Redesigning a minibinder for a Sphingomonas response regulator

The target is a response regulator receiver domain-containing protein from Sphingomonas.

Target sequence: MADTAAFILLVEDDPDISAITTIALHLDPGFTVTSMRTATDALQHLRLCPRPDLILVDNNLPDMEGVSLVNAIAALLEEPPPIAFITAAHRAADRQRFEAAGAAGVIAKPFDPIGLAAEVRALLSRAGAVHADRSTR

Starting binder sequence: NNLSPEEKLRQRLRILIKMLRFLRLILYKGEDDLEDEFEEIEREVREAGDEELARYFELVKKVRPRQRRRWRRRRRRRGRR

Predicted starting complex, target first:
């Protein structure tokens, strides 16, 4: 399970958060992480490059809200990969809003960097099981 | 160079965890007197000879000099240029 290759697109404009997130994800040797600092760059990457297995999005991006990026990705790709938010997790209503937008998961900031890779692997497993079991999109 | 793939992976993970603990101290705790810890990580990355570790350590270097507020970047994110 942990050795299964997975390509993760990270969309995070803060270089410090991007650095710790990228390093934390690579505790899983099957993960490959590409990071983009803006929603515009993420959308361009998705047009030009193979589809990632998961997209991790900060809701507070400089050029659009992360929920808006989720909608743009769904309009761009016939079968978008699972998308999870990395967000300041002080309010349950924010989590519900992200889940209502179709997020596969919500990861609270600050996250435990040692445990992040396992949390993301679990997200991938759940999203893969749902997709294989029922085609809901 | 005699390390098995499993031993190389274990070494990489150990060094990555040191990088994460270092970054957690800077970003979450705001600590700024971590020169000994930084030099230890630098030495271990150099001695491992692992190109991926060197790439990750370049990210660590960029975080260290800034010593900015972490996670809660409310004003700095709104002041985009």
């Amino acid at each position: 399970m942990a050795d299964t290759a997975a390509f993760i697109l990270l969309v995070e404009d803060d270089p410090d958060i991007s650095a710790i997130t990228t390093i934390a994800l690579h505790l899983d040797p099957g993960f490959t992480v590409t990071s983009m600092r803006t929603a515009t760059d993420a959308l361009q990457h998705l047009r030009l490059c193979p589809r990632p297995d998961l997209i991790l999005v900060d809701n507070n991006l400089p050029d659009m809200e992360g929920v808006s990026l989720v909608n743009a990705i769904a309009a761009l790709l016939e079968e978008p990969p699972p998308i999870a938010f990395i967000t300041a997790a002080h309010r349950a209503a924010d989590r519900q809003r992200f889940e209502a937008a179709g997020a596969a998961g919500v990861i609270a900031k600050p996250f435990d960097p040692i445990g992040l890779a396992a949390e993301v692997r679990a997200l991938l497993s759940r999203a893969g099981a749902v997709h294989a079991d029922r085609s809901t999109r | 160079n005699n390390l098995s793939p499993e031993e190389k992976l274990r070494q990489r993970l150990r060094i990555l965890i040191k990088m994460l603990r270092f970054l957690r101290l800077i970003l979450y705790k705001g600590e700024d007197d971590l020169e000994d810890e930084f030099e230890e990580i630098e030495r271990e990355v150099r001695e491992a000879g692992d190109e991926e570790l060197a790439r990750y350590f370049e990210l660590v270097k960029k975080v260290r000099p800034r010593q900015r507020r972490r996670w809660r970047r409310r004003r700095r994110r709104r002041g985009r240029r």

All structures and binding effects here are model predictions, not experimental findings.

The first candidate changes the binder's Leu20 to Trp, and the predicted effect is a large loss of affinity. Leu20, in the first helix, nestles among the target's Ile23, Ala24, Leu27, Pro113 and Ile114. With Trp the binder finds no reliable placement, probably because the double ring is too bulky for this spot. The starting design remains the baseline.

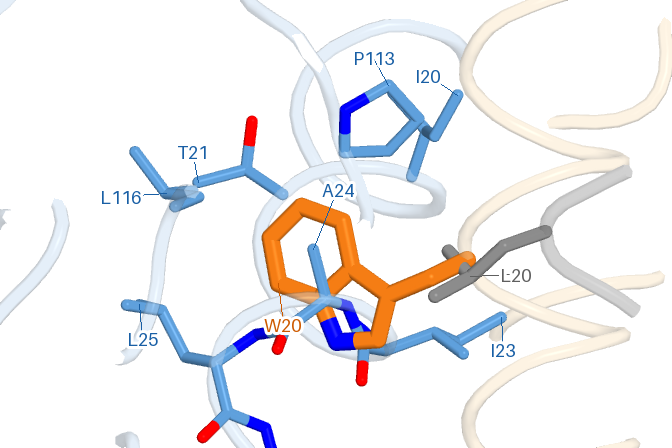
Leu20 to Trp, overlaid on the baseline pose near the target's Ile23, Ala24 and Pro113, with the old side chain gray, the new one orange and target residues blue. Only one of the repeated predictions is pictured each time, with dashes for its possible hydrogen bonds; the discussion ignores those that don't recur across predictions.

Bearing Leu59 to Arg and Arg66 to Asp, both in the third helix, the binder is predicted to bind far less strongly. Leu59 rests against the target's Ala19, Thr22 and Ile23, while Arg66 touches Pro15 and forms a salt bridge with Asp16. The variant has no dependable pose. Charge on a greasy patch could be responsible, as could an acid facing another acid.

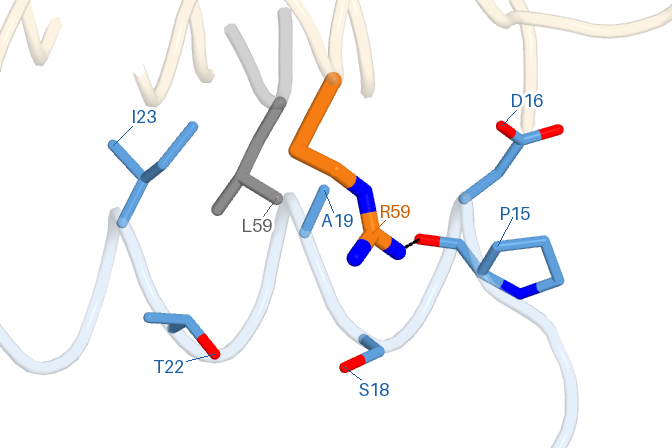
Leu59 to Arg, with the target's Asp16, Ala19, Thr22 and Ile23.

Leu59 to Asn alone, compared with the baseline, is predicted to reduce affinity sharply. Again no clear binding position emerges. Asn is close to Leu in size but polar, which suggests that the target's Ala19 and Ile23 need a hydrophobic partner.

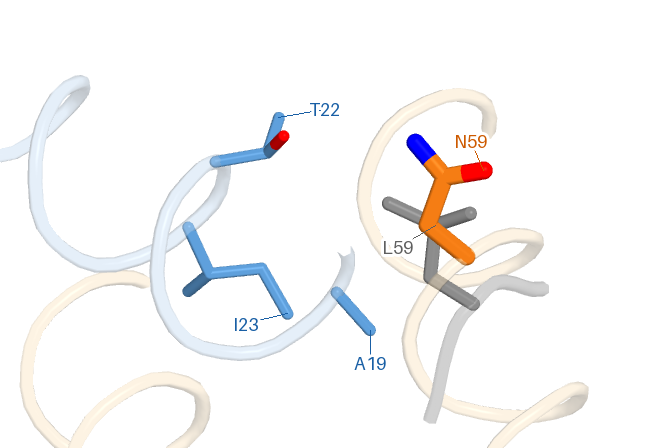
Leu59 to Asn, overlaid on the baseline pose beside the target's Ala19, Thr22 and Ile23.

Changing Tyr28 to Trp in the binder's first helix greatly strengthens predicted binding. Tyr lies against the target's Pro110 and Pro113 and hydrogen bonds to the backbone of Phe111. Trp gives up that bond and Pro113, but packs against Ile17, Ile20, Pro110 and Phe111. Its broader ring spans the target's helix and loop, and that nonpolar coverage seems worth more than the bond. This becomes the baseline.

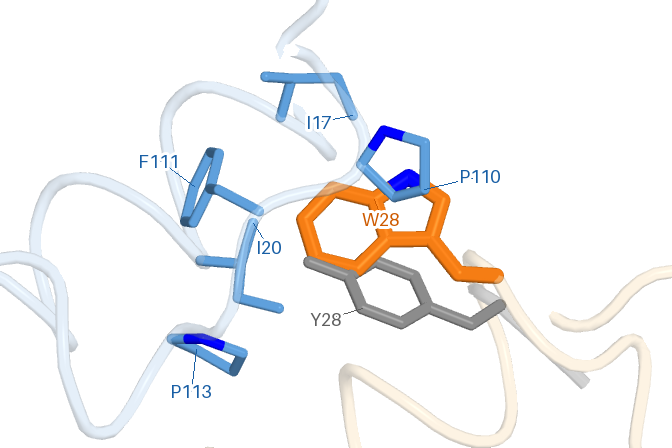
Tyr28 to Trp, with the target's Ile17, Ile20, Pro110, Phe111 and Pro113.

The next candidate pairs Leu23 to Phe with Val63 to Tyr, and is classed as strongly affinity-reducing in the prediction. Phe23, in the first helix, meets the target's Ile20 as Leu did. Tyr63, in the third, keeps Val's contact with the target's Asp16 and adds a hydrogen bond, while the binder's Lys62 gains a salt bridge there. However, the binder's Leu27 loses Asp16 and Ile20, and Trp28 also loses Ile20. The larger rings may be prying neighboring packing apart.

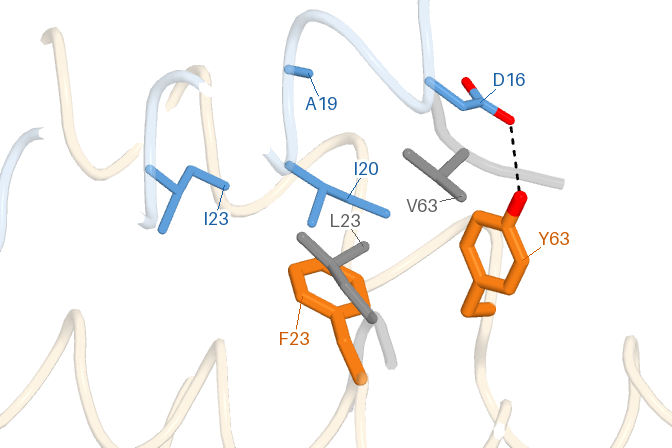
Leu23 to Phe and Val63 to Tyr, with the target's Asp16, Ala19, Ile20 and Ile23.

With Ile17 to Tyr, Leu27 to Lys and Lys62 to Asn, the binder is expected to bind much more weakly. In the first helix, Tyr17 keeps the target's Ile114 but loses the target's Leu27, while Lys27 retains Asp16 and Ile20 and adds a salt bridge to Asp16. Asn62 only grazes Asp16, where Lys had no lasting contact. The binder's Arg24 also slips off Pro113. No single edit can take the blame.

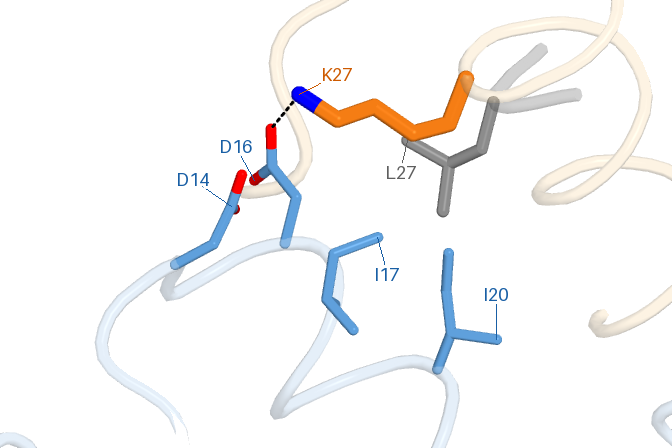
Leu27 to Lys, with the target's Asp14, Asp16, Ile17 and Ile20.

The binder's Leu27 to Lys on its own is predicted to lower affinity far below the baseline. The contacts look attractive: Lys keeps the target's Asp16 and Ile20, adds Ile17, and forms salt bridges with Asp14 and Asp16. Perhaps these do not repay the cost of stripping water from a charged group beside isoleucines.

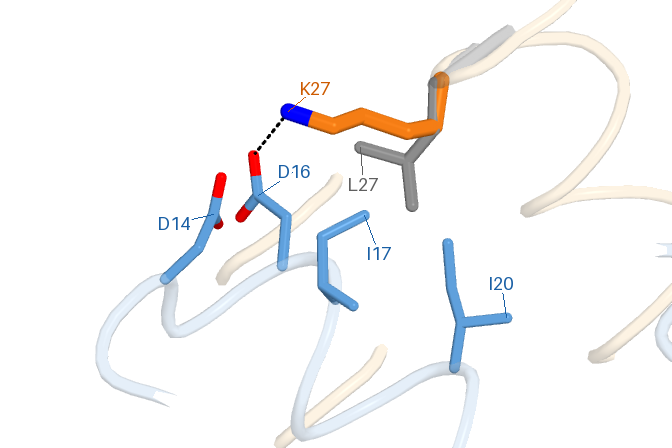
Leu27 to Lys alone, with the target's Asp14, Asp16, Ile17 and Ile20.

Making Leu20 to Met and Val63 to Gln in the binder severely weakens predicted binding. Neither Leu20's hydrophobic cluster nor Val63's contact with the target's Asp16 can be traced in a trustworthy pose. Met is more flexible than Leu, and Gln is longer and more polar than Val, but their effects cannot be separated.

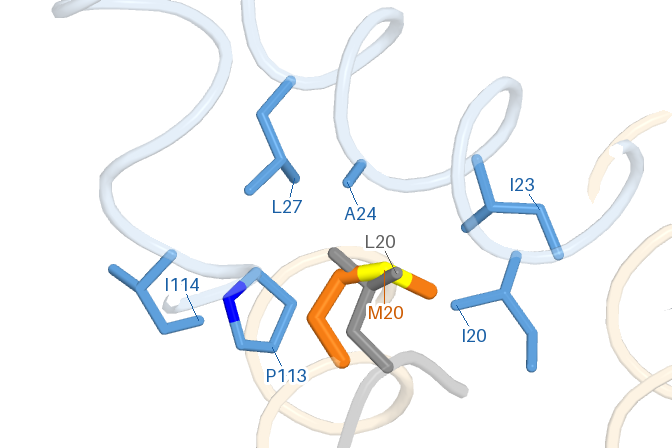
Leu20 to Met, with the target's Ile23, Ala24, Leu27, Pro113 and Ile114.

For Leu13 to Phe with Leu27 to Gly, the prediction is a steep drop in affinity. The binder's Leu13, early in the first helix, touches the target's Leu27, and the binder's own Leu27 covers Asp16 and Ile20. The variant does not dock convincingly. Gly removes a side chain and tends to loosen helices, though Phe may also fit poorly.

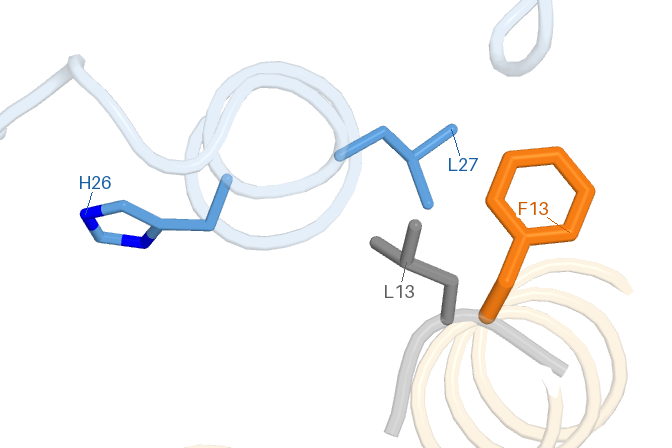
Leu13 to Phe, with the target's His26 and Leu27.

Carrying Leu59 to Ile, the binder is predicted to hold the target far less tightly. In the baseline, Leu reaches the target's Ala19 and Ile23, whereas Ile reaches only Ala19. Hydrophobicity is apparently not enough here. Ile branches closer to the backbone, and that shape may leave Ile23 out of reach.

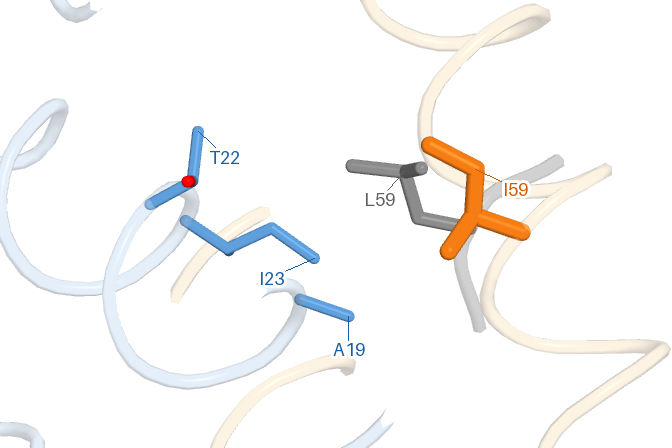
Leu59 to Ile, with the target's Ala19, Thr22 and Ile23.

Leu20 to Asn, Leu59 to Lys and Val63 to Ser together are predicted to cut affinity heavily relative to the baseline. Polar groups replace nonpolar ones facing the target's Ile23, Ala19 and Asp16, and the pose becomes uncertain. That fits the earlier results at binder position 59, without isolating any edit.

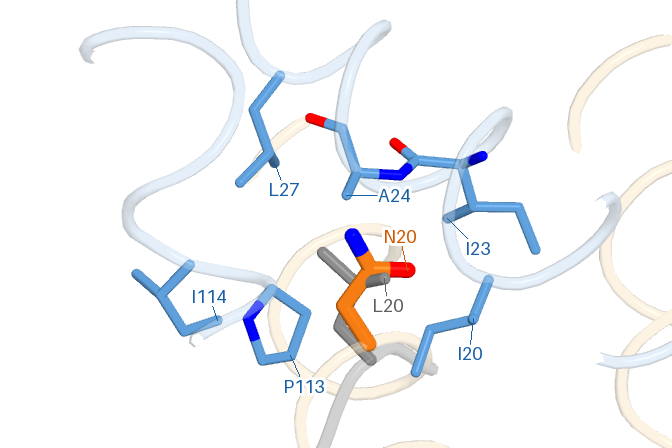
Leu20 to Asn, overlaid on the baseline pose among the target's Ile23, Ala24, Leu27, Pro113 and Ile114.

Introducing Leu59 to Pro and Val60 to Pro leaves computed binding much weaker, with no credible pose. Val60 only brushes the target's Ile23, but Leu59 packs against it and Ala19. Proline cannot donate a backbone hydrogen bond, so consecutive prolines probably also disrupt the third helix.

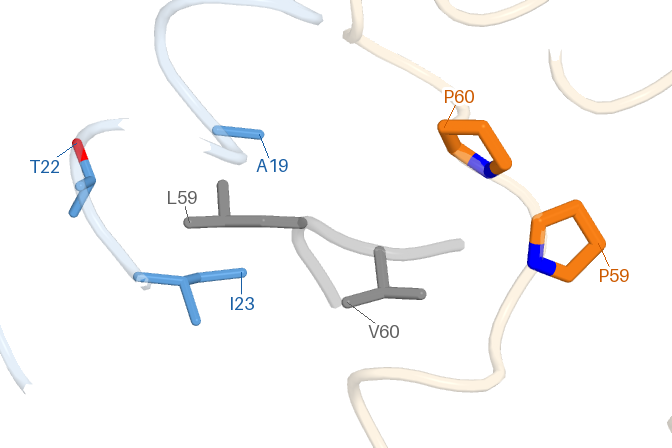
Leu59 to Pro and Val60 to Pro, overlaid on the baseline pose near the target's Ala19, Thr22 and Ile23.

A candidate combining Leu13 to Ile and Arg70 to Lys is classed as affinity-enhancing by the prediction. Ile13 touches the target's Leu27 just as Leu did, and position 70, in the third helix, makes no persistent target contact either way. The contacts do not explain the gain. Both edits join Trp28 in the baseline.

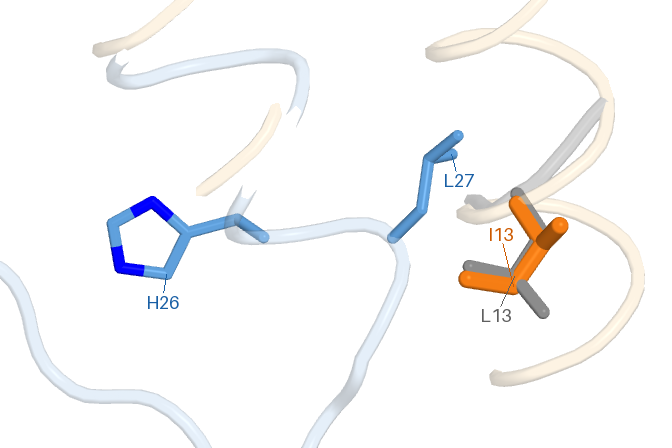
Leu13 to Ile, with the target's His26 and Leu27.

With Arg24 to Ala, Val63 to Ala and Gln67 to Leu, the binder is predicted to bind less strongly. Arg24, in the first helix, leans on the target's Pro113, but Ala only skims it and Ile20. Ala63 likewise only skims Asp16. In the third helix, Gln67 hydrogen bonds to Asp16, while Leu can merely rest against it. The binder's Ile17 also loses the target's Leu27, and Trp28 loses the target's Ile17.

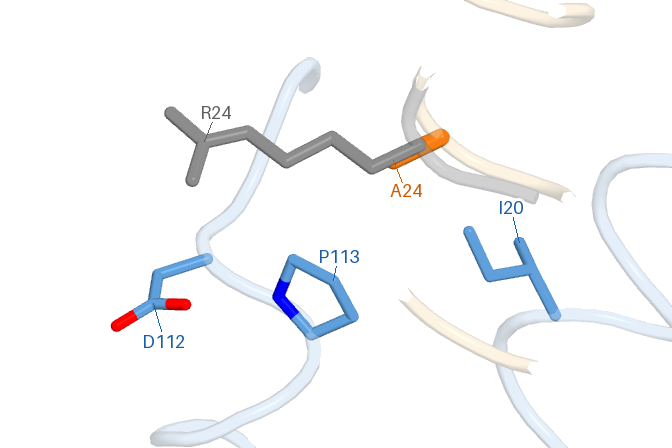
Arg24 to Ala, with the target's Ile20, Asp112 and Pro113.

Leu20 to Ala with Gln67 to Leu, set against the baseline, is predicted to reduce affinity greatly. Of Leu20's wide hydrophobic cluster, Ala keeps only the target's Pro113. Leu67 gives up the hydrogen bond and hardly reaches Asp16. The binder's Leu16 gains the target's His26, apparently too little to compensate.

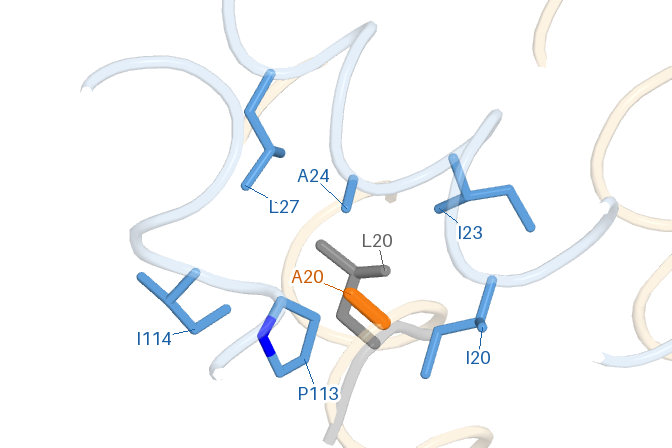
Leu20 to Ala, with the target's Ile20, Ile23, Ala24, Leu27, Pro113 and Ile114.

Making Leu20 to Ala, Arg24 to Ala and Val63 to Ala strengthens predicted binding. Ala20 again keeps only the target's Pro113, while Ala24 holds Pro113 and Ala63 holds Asp16. The binder's Leu16 gains Ile23 and His26, and Arg21 gains Ile114, although the binder's Leu27 loses Ile20 and Trp28 loses the target's Ile17. Smaller side chains may let the helices settle differently. Each alanine has appeared in a weaker candidate containing Leu67, which suggests that Gln67's hydrogen bond matters, though the alanines may also depend on one another. All three are kept.

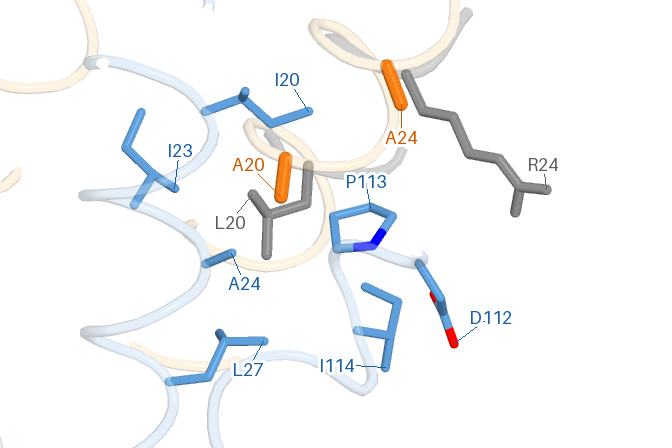
Leu20 to Ala and Arg24 to Ala, with the target's Ile20, Ile23, Leu27, Pro113 and Ile114.

This last baseline is the best design overall, with a confidently modelled interface and far stronger predicted binding than the start. It carries Ile13, Ala20, Ala24, Trp28, Ala63 and Lys70.

Final binder sequence: NNLSPEEKLRQRIRILIKMARFLALILWKGEDDLEDEFEEIEREVREAGDEELARYFELVKKARPRQRRKWRRRRRRRGRR

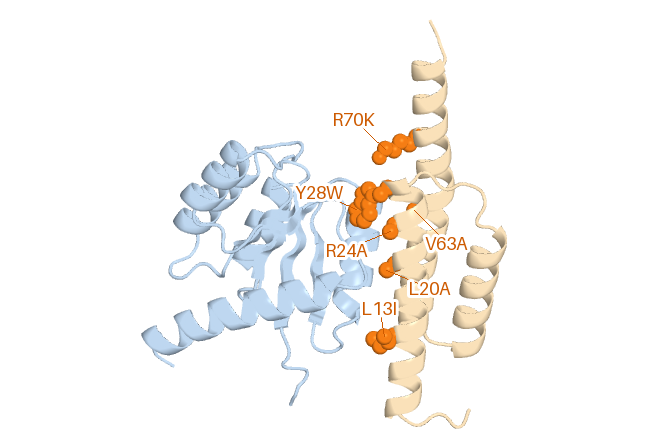
The final complex, with the target pale blue, the binder pale orange and side chains that differ from the start as orange spheres.

For this target, the predictions favor a mostly hydrophobic binder face with carefully matched shapes. Trp28 is the clearest single gain, covering the target's Ile20, Pro110 and Phe111. Leu is preferred at binder position 27, near Asp16, and at 59, over Ala19, where even Ile falls short. The binder's Ile13, Leu16 and Ile17 gather around the target's Leu27, and Leu23 meets Ile20. Ala suits positions 20, 24 and 63 as a set, with Gln67 retained.

The favored designs also keep a few polar contacts: the binder's Tyr56 with the target's His26, and Arg66 and Gln67 with Asp16. The predictions argue against Trp at binder position 20, polar side chains at 59, prolines in the third helix, and trading Leu at 27 for extra salt bridges.